Designing a minibinder against a DUF732 protein

Our target is a DUF732 domain-containing protein from Pseudomonadota. The site we are looking at is mostly helical, with small and hydrophobic residues flanked by charged ones.

Here is the target sequence: MLSKTISKAAFGLAFLLAAATLSSVQAAEPTDDNKMNGAWEDLAETEGNLLSNAQFSQLTHLAYQTAAVRVCDSHTLDKEAVGNALDKILTGAADQKLTDAQQEERTAAILIAFGARYGLFIAEGHADKGRFCESAIKLKESPGGLPVFLK

And here is our starting design, a minibinder of 93 residues: SSEEEERKKNKKKADEALEEIIKFAEESDDIDEIRKKLKEIALKLENKLQIYYFMKYMLENFSDEELEELFGVDVSGGPIYSLFFGLGYLLAQ

Predicted structure:
């Protein structure tokens, strides 16, 4: 209905812009009081089942740490590890027989999903830098099995 | 095939967007105006493939220093995903 009349890519870019005006912390764990729930829900609707839930979580986690480097000024990013983690997501449908065009479309969608998450986390970090950066420190100190890309 | 024609159409649209930003950047000395134009051009792209091709063409046609200035991200080593971070950041402003 609404999404049918707007190109997915143009809608995604406009959605990134709108979501940047909202205040929320996704990386601090989703809660009932997450004020950016609408923005995250709209992003998920646009993405559909592009990736498995595990892959979406990995993508989200990766985008969060990348945004933390930008917002917090006290970390650097392990670019090689980020690239490797992203490559695993990009190739995670290797048993599907996609045409070259279908593979390009999948790659484009994943990269846009990555950039969208990054933009949302940037907005959240600027809205409450102290809380956002405290979460990044806690992740680095006590990751709980999650991969850490902050140096 | 119609799939091949769609790819060519999307590549042509992305190439036109690239030409537009190159021309504007050559005519302007104001980085903020160039970033504003870049945002405008990106928002006019019609689908994910056009955005993807546009970002690939940007990576191929601008130096790392220029891309860093335009997108505010470190693009050394040339991975395209860094430009998508830059696009997300630019649009979040």
């Amino acid at each position: 209905m609404l999404s049918k009349t707007i190109s997915k890519a143009a809608f995604g870019l406009a959605f990134l812009l709108a979501a940047a005006t909202l205040s929320s912390v996704q990386a601090a764990e989703p809660t009932d009081d997450n004020k950016m729930n609408g923005a995250w829900e709209d992003l998920a609707e646009t993405e559909g089942n592009l990736l498995s839930n595990a892959q979406f979580s990995q993508l989200t986690h990766l985008a969060y740490q990348t945004a933390a480097v930008r917002v917090c000024d006290s970390h650097t990013l392990d670019k090689e590890a980020v690239g490797n983690a992203l490559d695993k997501i990009l190739t995670g449908a290797a048993d599907q027989k996609l045409t070259d065009a279908q593979q390009e479309e999948r790659t484009a969608a994943i990269l846009i999903a990555f950039g969208a998450r990054y933009g949302l986390f940037i907005a959240e970090g600027h809205a409450d830098k102290g809380r956002f950066c405290e979460s990044a420190i806690k992740l680095k100190e006590s990751p709980g099995g999650l991969p850490v890309f902050l140096k | 095939s119609s799939e091949e024609e769609e790819r060519k159409k999307n590549k042509k649209k992305a190439d036109e967007a690239l030409e537009e930003i190159i021309k504007f950047a050559e005519e302007s000395d104001d980085i903020d105006e160039i970033r504003k134009k870049l945002k405008e051009i990106a928002l006019k792209l019609e689908n994910k493939l056009q955005i993807y091709y546009f970002m690939k063409y940007m990576l191929e046609n601008f130096s790392d220093e220029e891309l860093e200035e335009l997108f505010g991200v470190d693009v050394s080593g040339g991975p395209i995903y860094s430009l998508f971070f830059g696009l997300g950041y630019l649009l979040a402003q």

Every structure and binding outcome here is predicted rather than measured.

At the start, the binder meets the target mainly through helices 3 and 5, with further contacts from helix 1 and the loop before helix 5. Each candidate makes one swap in the best design so far.

1. We begin with I51Y, in binder helix 3, where the isoleucine rests against target I112. Grafting it onto the starting design is predicted to loosen the grip. The variant has no reliable placement on the target, so we can only suspect that tyrosine is too bulky or polar here. We keep I51.

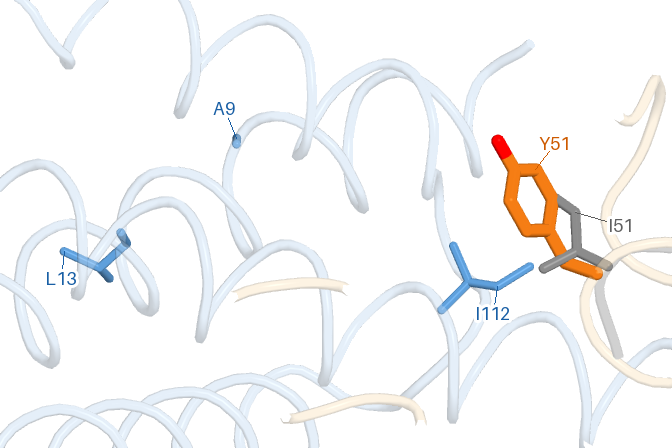
The I51Y swap, with the old side chain in gray, the new one in orange, and target A9, L13 and I112 in blue. These views use one predicted model apiece and draw its polar contacts as dashes; the text counts only contacts that most of the models share.

2. Next is E46Q, in a binder loop where the glutamate has no lasting contact with the target. With this swap, the binder is expected to bind about as tightly. The glutamine only grazes target A10, which suggests that the negative charge here matters little. We stay with E46.

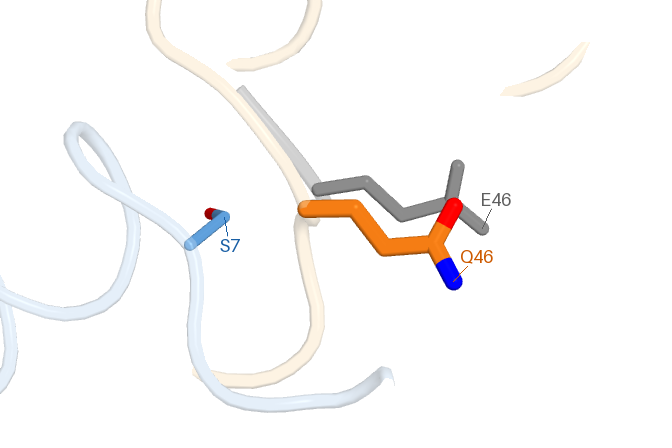
The E46Q swap, shown with target S7.

3. Now take D74Q, in the loop before helix 5, where the aspartate forms a salt bridge with target K79. From what the model says, it likely diminishes binding a great deal. No dependable complex emerges. Glutamine can hydrogen-bond but has no charge to pair with lysine, a plausible reason for the loss. We keep D74.

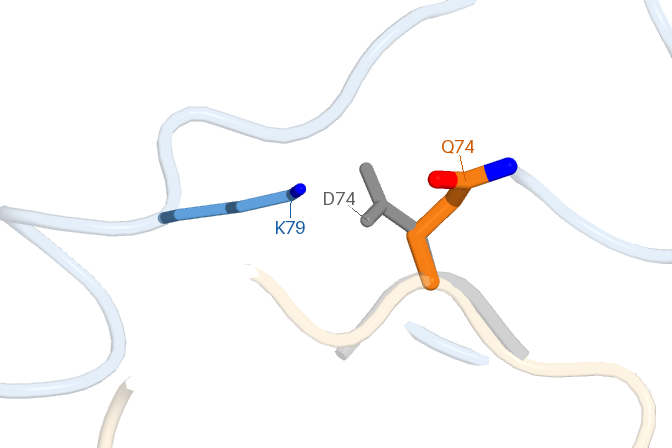
D74Q laid onto the earlier design's pose, beside target K79.

4. D74S replaces that same partner of target K79 with a small polar residue. This variant probably binds far worse, according to the prediction. Again the binder's placement is uncertain. A short hydroxyl side chain seems no substitute for the salt bridge, so the aspartate stays.

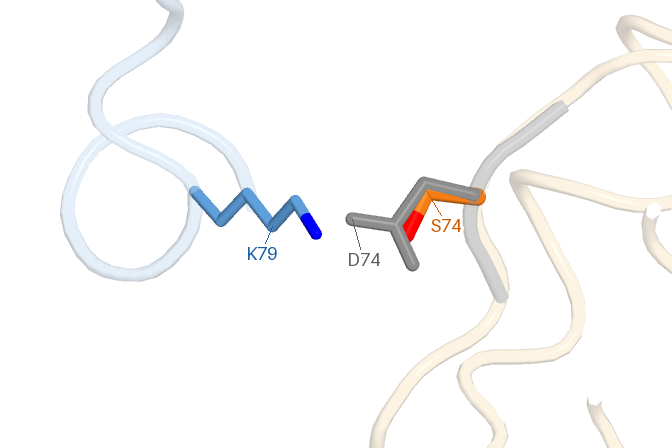
D74S overlaid on the earlier design's pose, with target K79.

5. We move to helix 5 for Y81K, where the tyrosine lies against target G83 and L86. After this swap, the binder is predicted to hold on much more loosely than the best design so far. We get no trustworthy pose. A flat ring can cover the surface that a glycine leaves open, and a flexible, charged lysine probably cannot. Y81 remains.

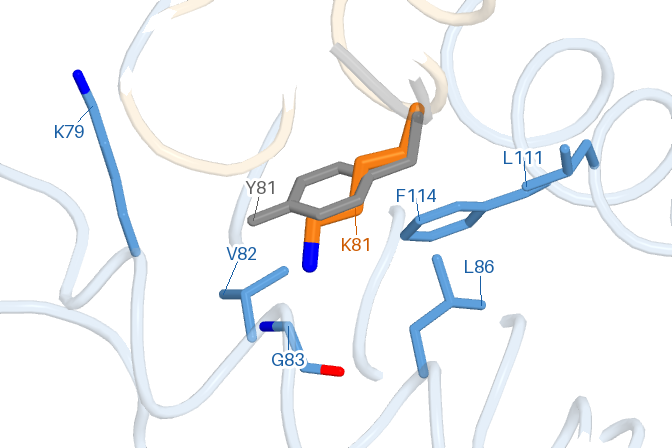
Y81K laid onto the earlier design's pose, among target K79, V82, G83, L86, L111 and F114.

6. With D74F, an aromatic ring replaces the loop aspartate that pairs with target K79. When this swap is modeled, it appears to impair binding. There is no reliable pose to explain why it costs less than glutamine or serine. All three remove the negative charge, the likeliest shared cause, and we keep D74.

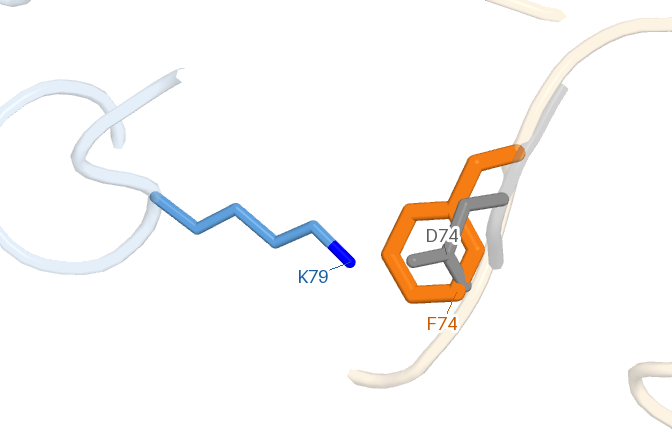
D74F placed on the earlier design's pose, next to target K79.

7. Consider A92L, in helix 5, where the alanine just brushes target G119. Grafting it onto the best design so far greatly loosens the predicted grip. The model cannot place this variant with confidence. The helix may come so close to the target here that a methyl group fits and leucine does not. A92 stays.

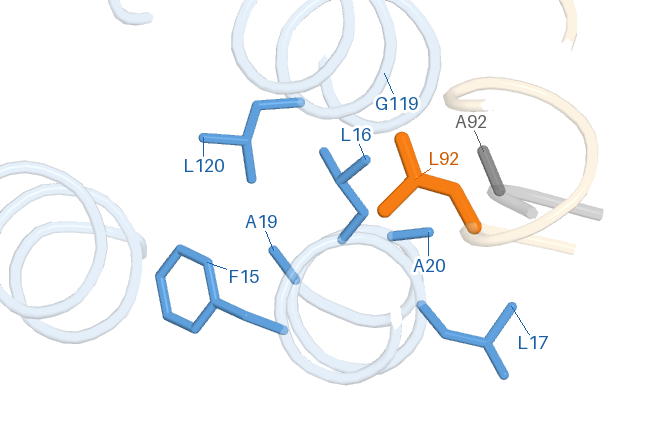
A92L laid onto the earlier design's pose, with target residues including F15, A19, G119 and L120.

8. G78H puts a histidine in the loop before helix 5, where the glycine has no steady target partner. With G78H, the binder is expected to bind much more tightly. The histidine settles against target G83, and the pose shifts. Binder Y81 now also touches target D87 and L90, and hydrogen-bonds to D87. The gain may come both from the added ring and from a better-seated tyrosine. We carry G78H forward.

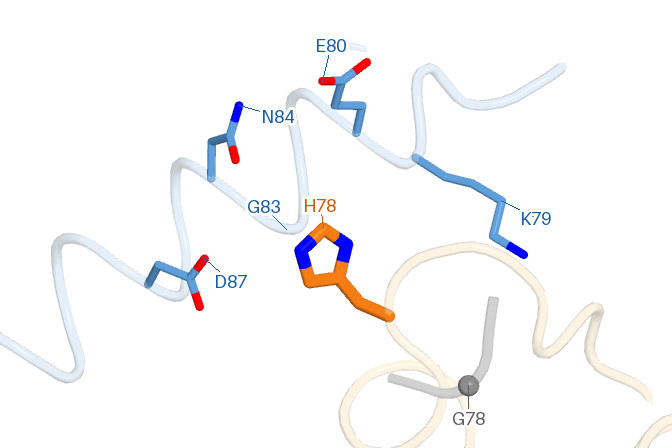
G78H, with the old binder laid onto the new pose, near target K79, E80, G83, N84 and D87.

9. Back in helix 5, F85I changes a phenylalanine that sits against target T66, F114 and Y118. The model says this likely enhances binding. Isoleucine keeps the same partners, while binder L87 loses its contact with target F15. Those contacts don't explain the gain, though a smaller, branched side chain may fit more comfortably. The best design so far now carries G78H/F85I.

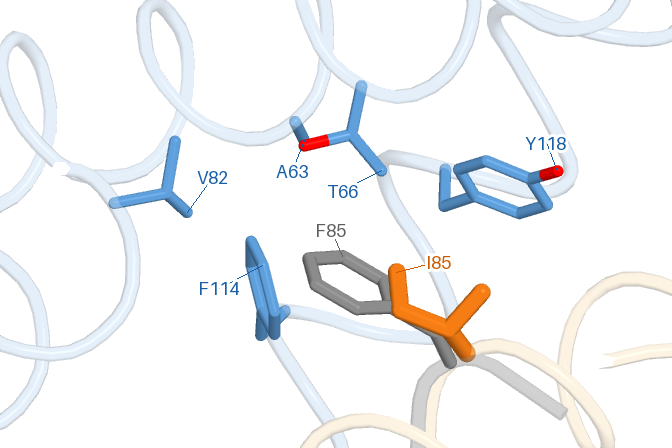
The F85I swap, with target A63, T66, V82, F114 and Y118.

10. A42W is in binder helix 2, where the alanine makes no consistent target contact. In the model, this variant probably binds about equally well. The pose shifts, but tryptophan finds no steady partner either, so its extra surface presumably goes unused. We leave A42 in place.

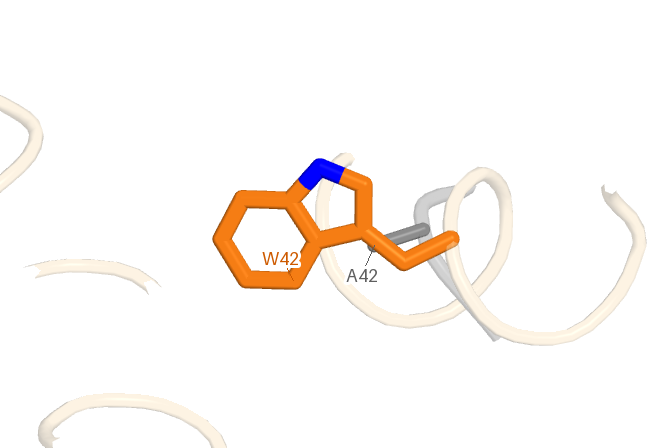
The A42W swap, with no target residue close enough to draw.

11. Now F84H, in helix 5, where the phenylalanine presses on target L111 and I112. After this swap, the binder is predicted to hold on more loosely than the best design so far. Histidine touches the same pair in a shifted pose, and binder K48 picks up target A108. A smaller, more polar ring is probably a poorer match for these greasy side chains. We retain F84.

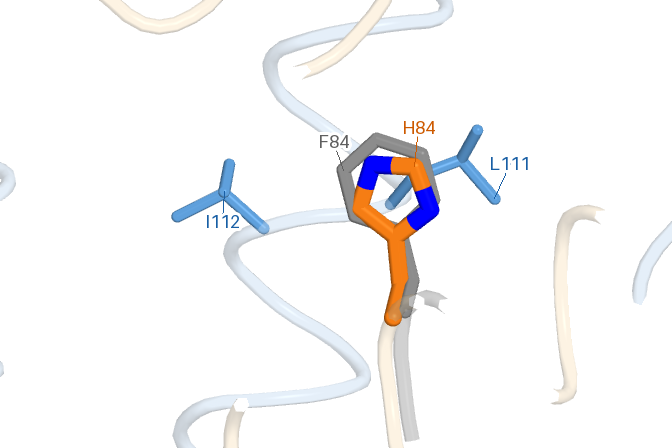
The F84H swap, beside target L111 and I112.

12. Further along helix 5, Y89K replaces a tyrosine that contacts target R70, Y118 and I122. As modeled, it appears to impair binding severely. The binder takes a different pose, with the lysine hydrogen-bonded to the backbone of target G144. Losing the ring's packing, and bringing a positive charge near target R70, may undo the original arrangement. We keep Y89.

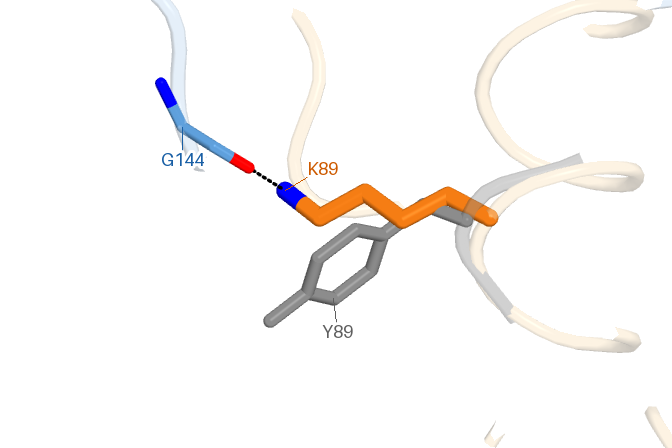
Y89K, with the old binder laid onto the new pose, beside target G144.

13. F84I puts a branched hydrophobic residue in place of the ring lying on target L111 and I112. Grafting it onto the best design so far is predicted to loosen the grip sharply. No convincing pose is found. Hydrophobicity alone seems insufficient here, and the ring's reach or flat shape probably matters. F84 stays.

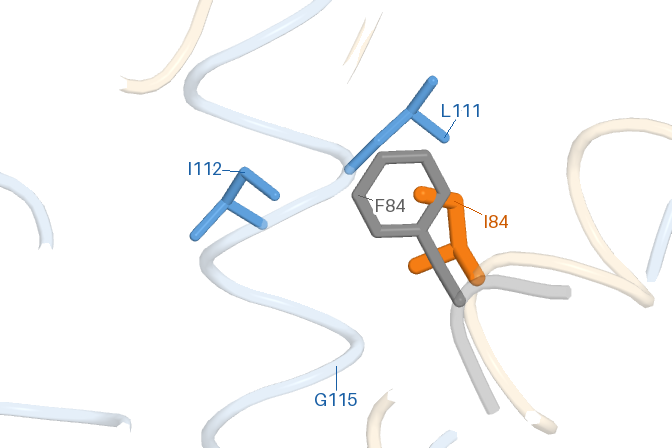
The F84I swap, with target L111, I112 and G115.

14. F84S trades that same ring, the partner of target L111 and I112, for serine. With it, the binder is expected to bind far less tightly. The pose shifts and the serine touches target F114. Binder H78, I80 and Y81 gain contacts with target E80, L86 and L77, respectively. Meanwhile, binder I51 and Y52 come away from target I112 and L111, and binder D74 loses its backbone hydrogen bond to target K79. The phenylalanine may therefore keep the wider interface aligned, and we retain it.

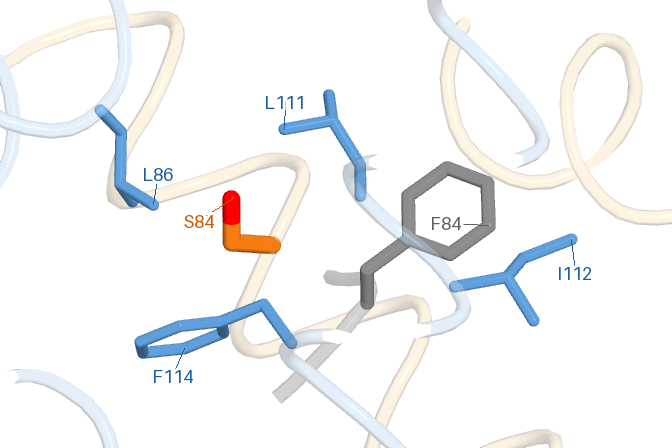
The F84S swap, with target L86, L111, I112 and F114.

15. K48R is in helix 3, where the lysine leans on target A109 and I112. After this swap, the binder is predicted to hold on about as tightly as the best design so far. Arginine keeps those partners, reaches target A9 and hydrogen-bonds to the backbone of target T46. The added contacts bring no clear benefit, perhaps because pinning down a long, hydrated side chain has its own cost. We stay with K48.

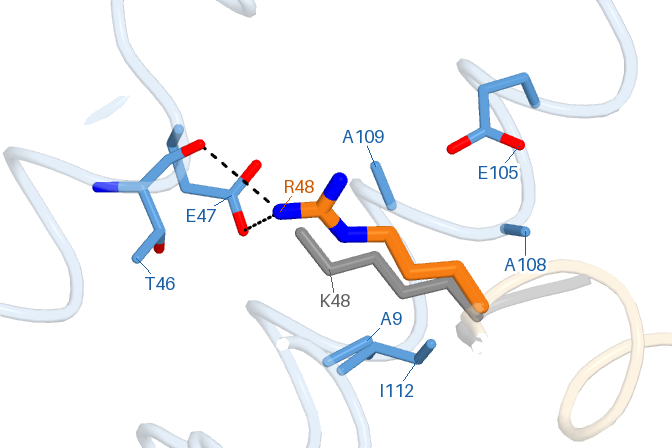
The K48R swap, with target residues including A9, T46, A109 and I112.

The best design overall is G78H/F85I. It is predicted to bind far better than the start, and its interface is modeled with confidence.

Here is its sequence: SSEEEERKKNKKKADEALEEIIKFAEESDDIDEIRKKLKEIALKLENKLQIYYFMKYMLENFSDEELEELFGVDVSGHPIYSLFIGLGYLLAQ

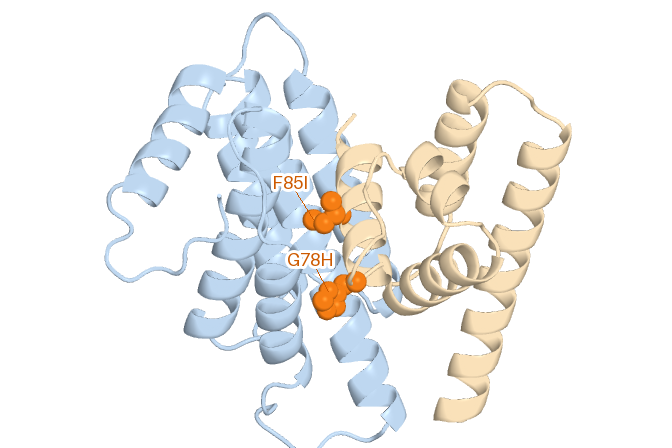
The whole final complex, with the target in pale blue, the binder in pale orange, and the side chains changed by G78H/F85I as orange spheres.

So what does this target want from a binder? The predictions favor a closely fitted, largely hydrophobic face on helix 5. Binder Y81 covers target G83 and L86 and hydrogen-bonds to target D87. Binder F84 lays a nonpolar ring on target L111 and I112, and binder Y89 meets target R70, Y118 and I122. Less bulk is favored at binder positions 85 and 92, with isoleucine preferred to phenylalanine and alanine to leucine.

In the preceding loop, the predictions favor a negative charge at binder position 74, paired with target K79, and histidine over glycine at 78, against target G83. In helix 3, they favor isoleucine over tyrosine at 51 and accept lysine or arginine at 48. Binder E3, R7, L49, Y52 and Y53 also contact the target, but no candidate tests them.

The predictions argue against neutralizing binder D74, putting lysine in place of Y81 or Y89, making F84 smaller or more polar, and crowding positions 51 or 92. The swaps at binder positions 42 and 46, which scarcely engage the target, make little predicted difference.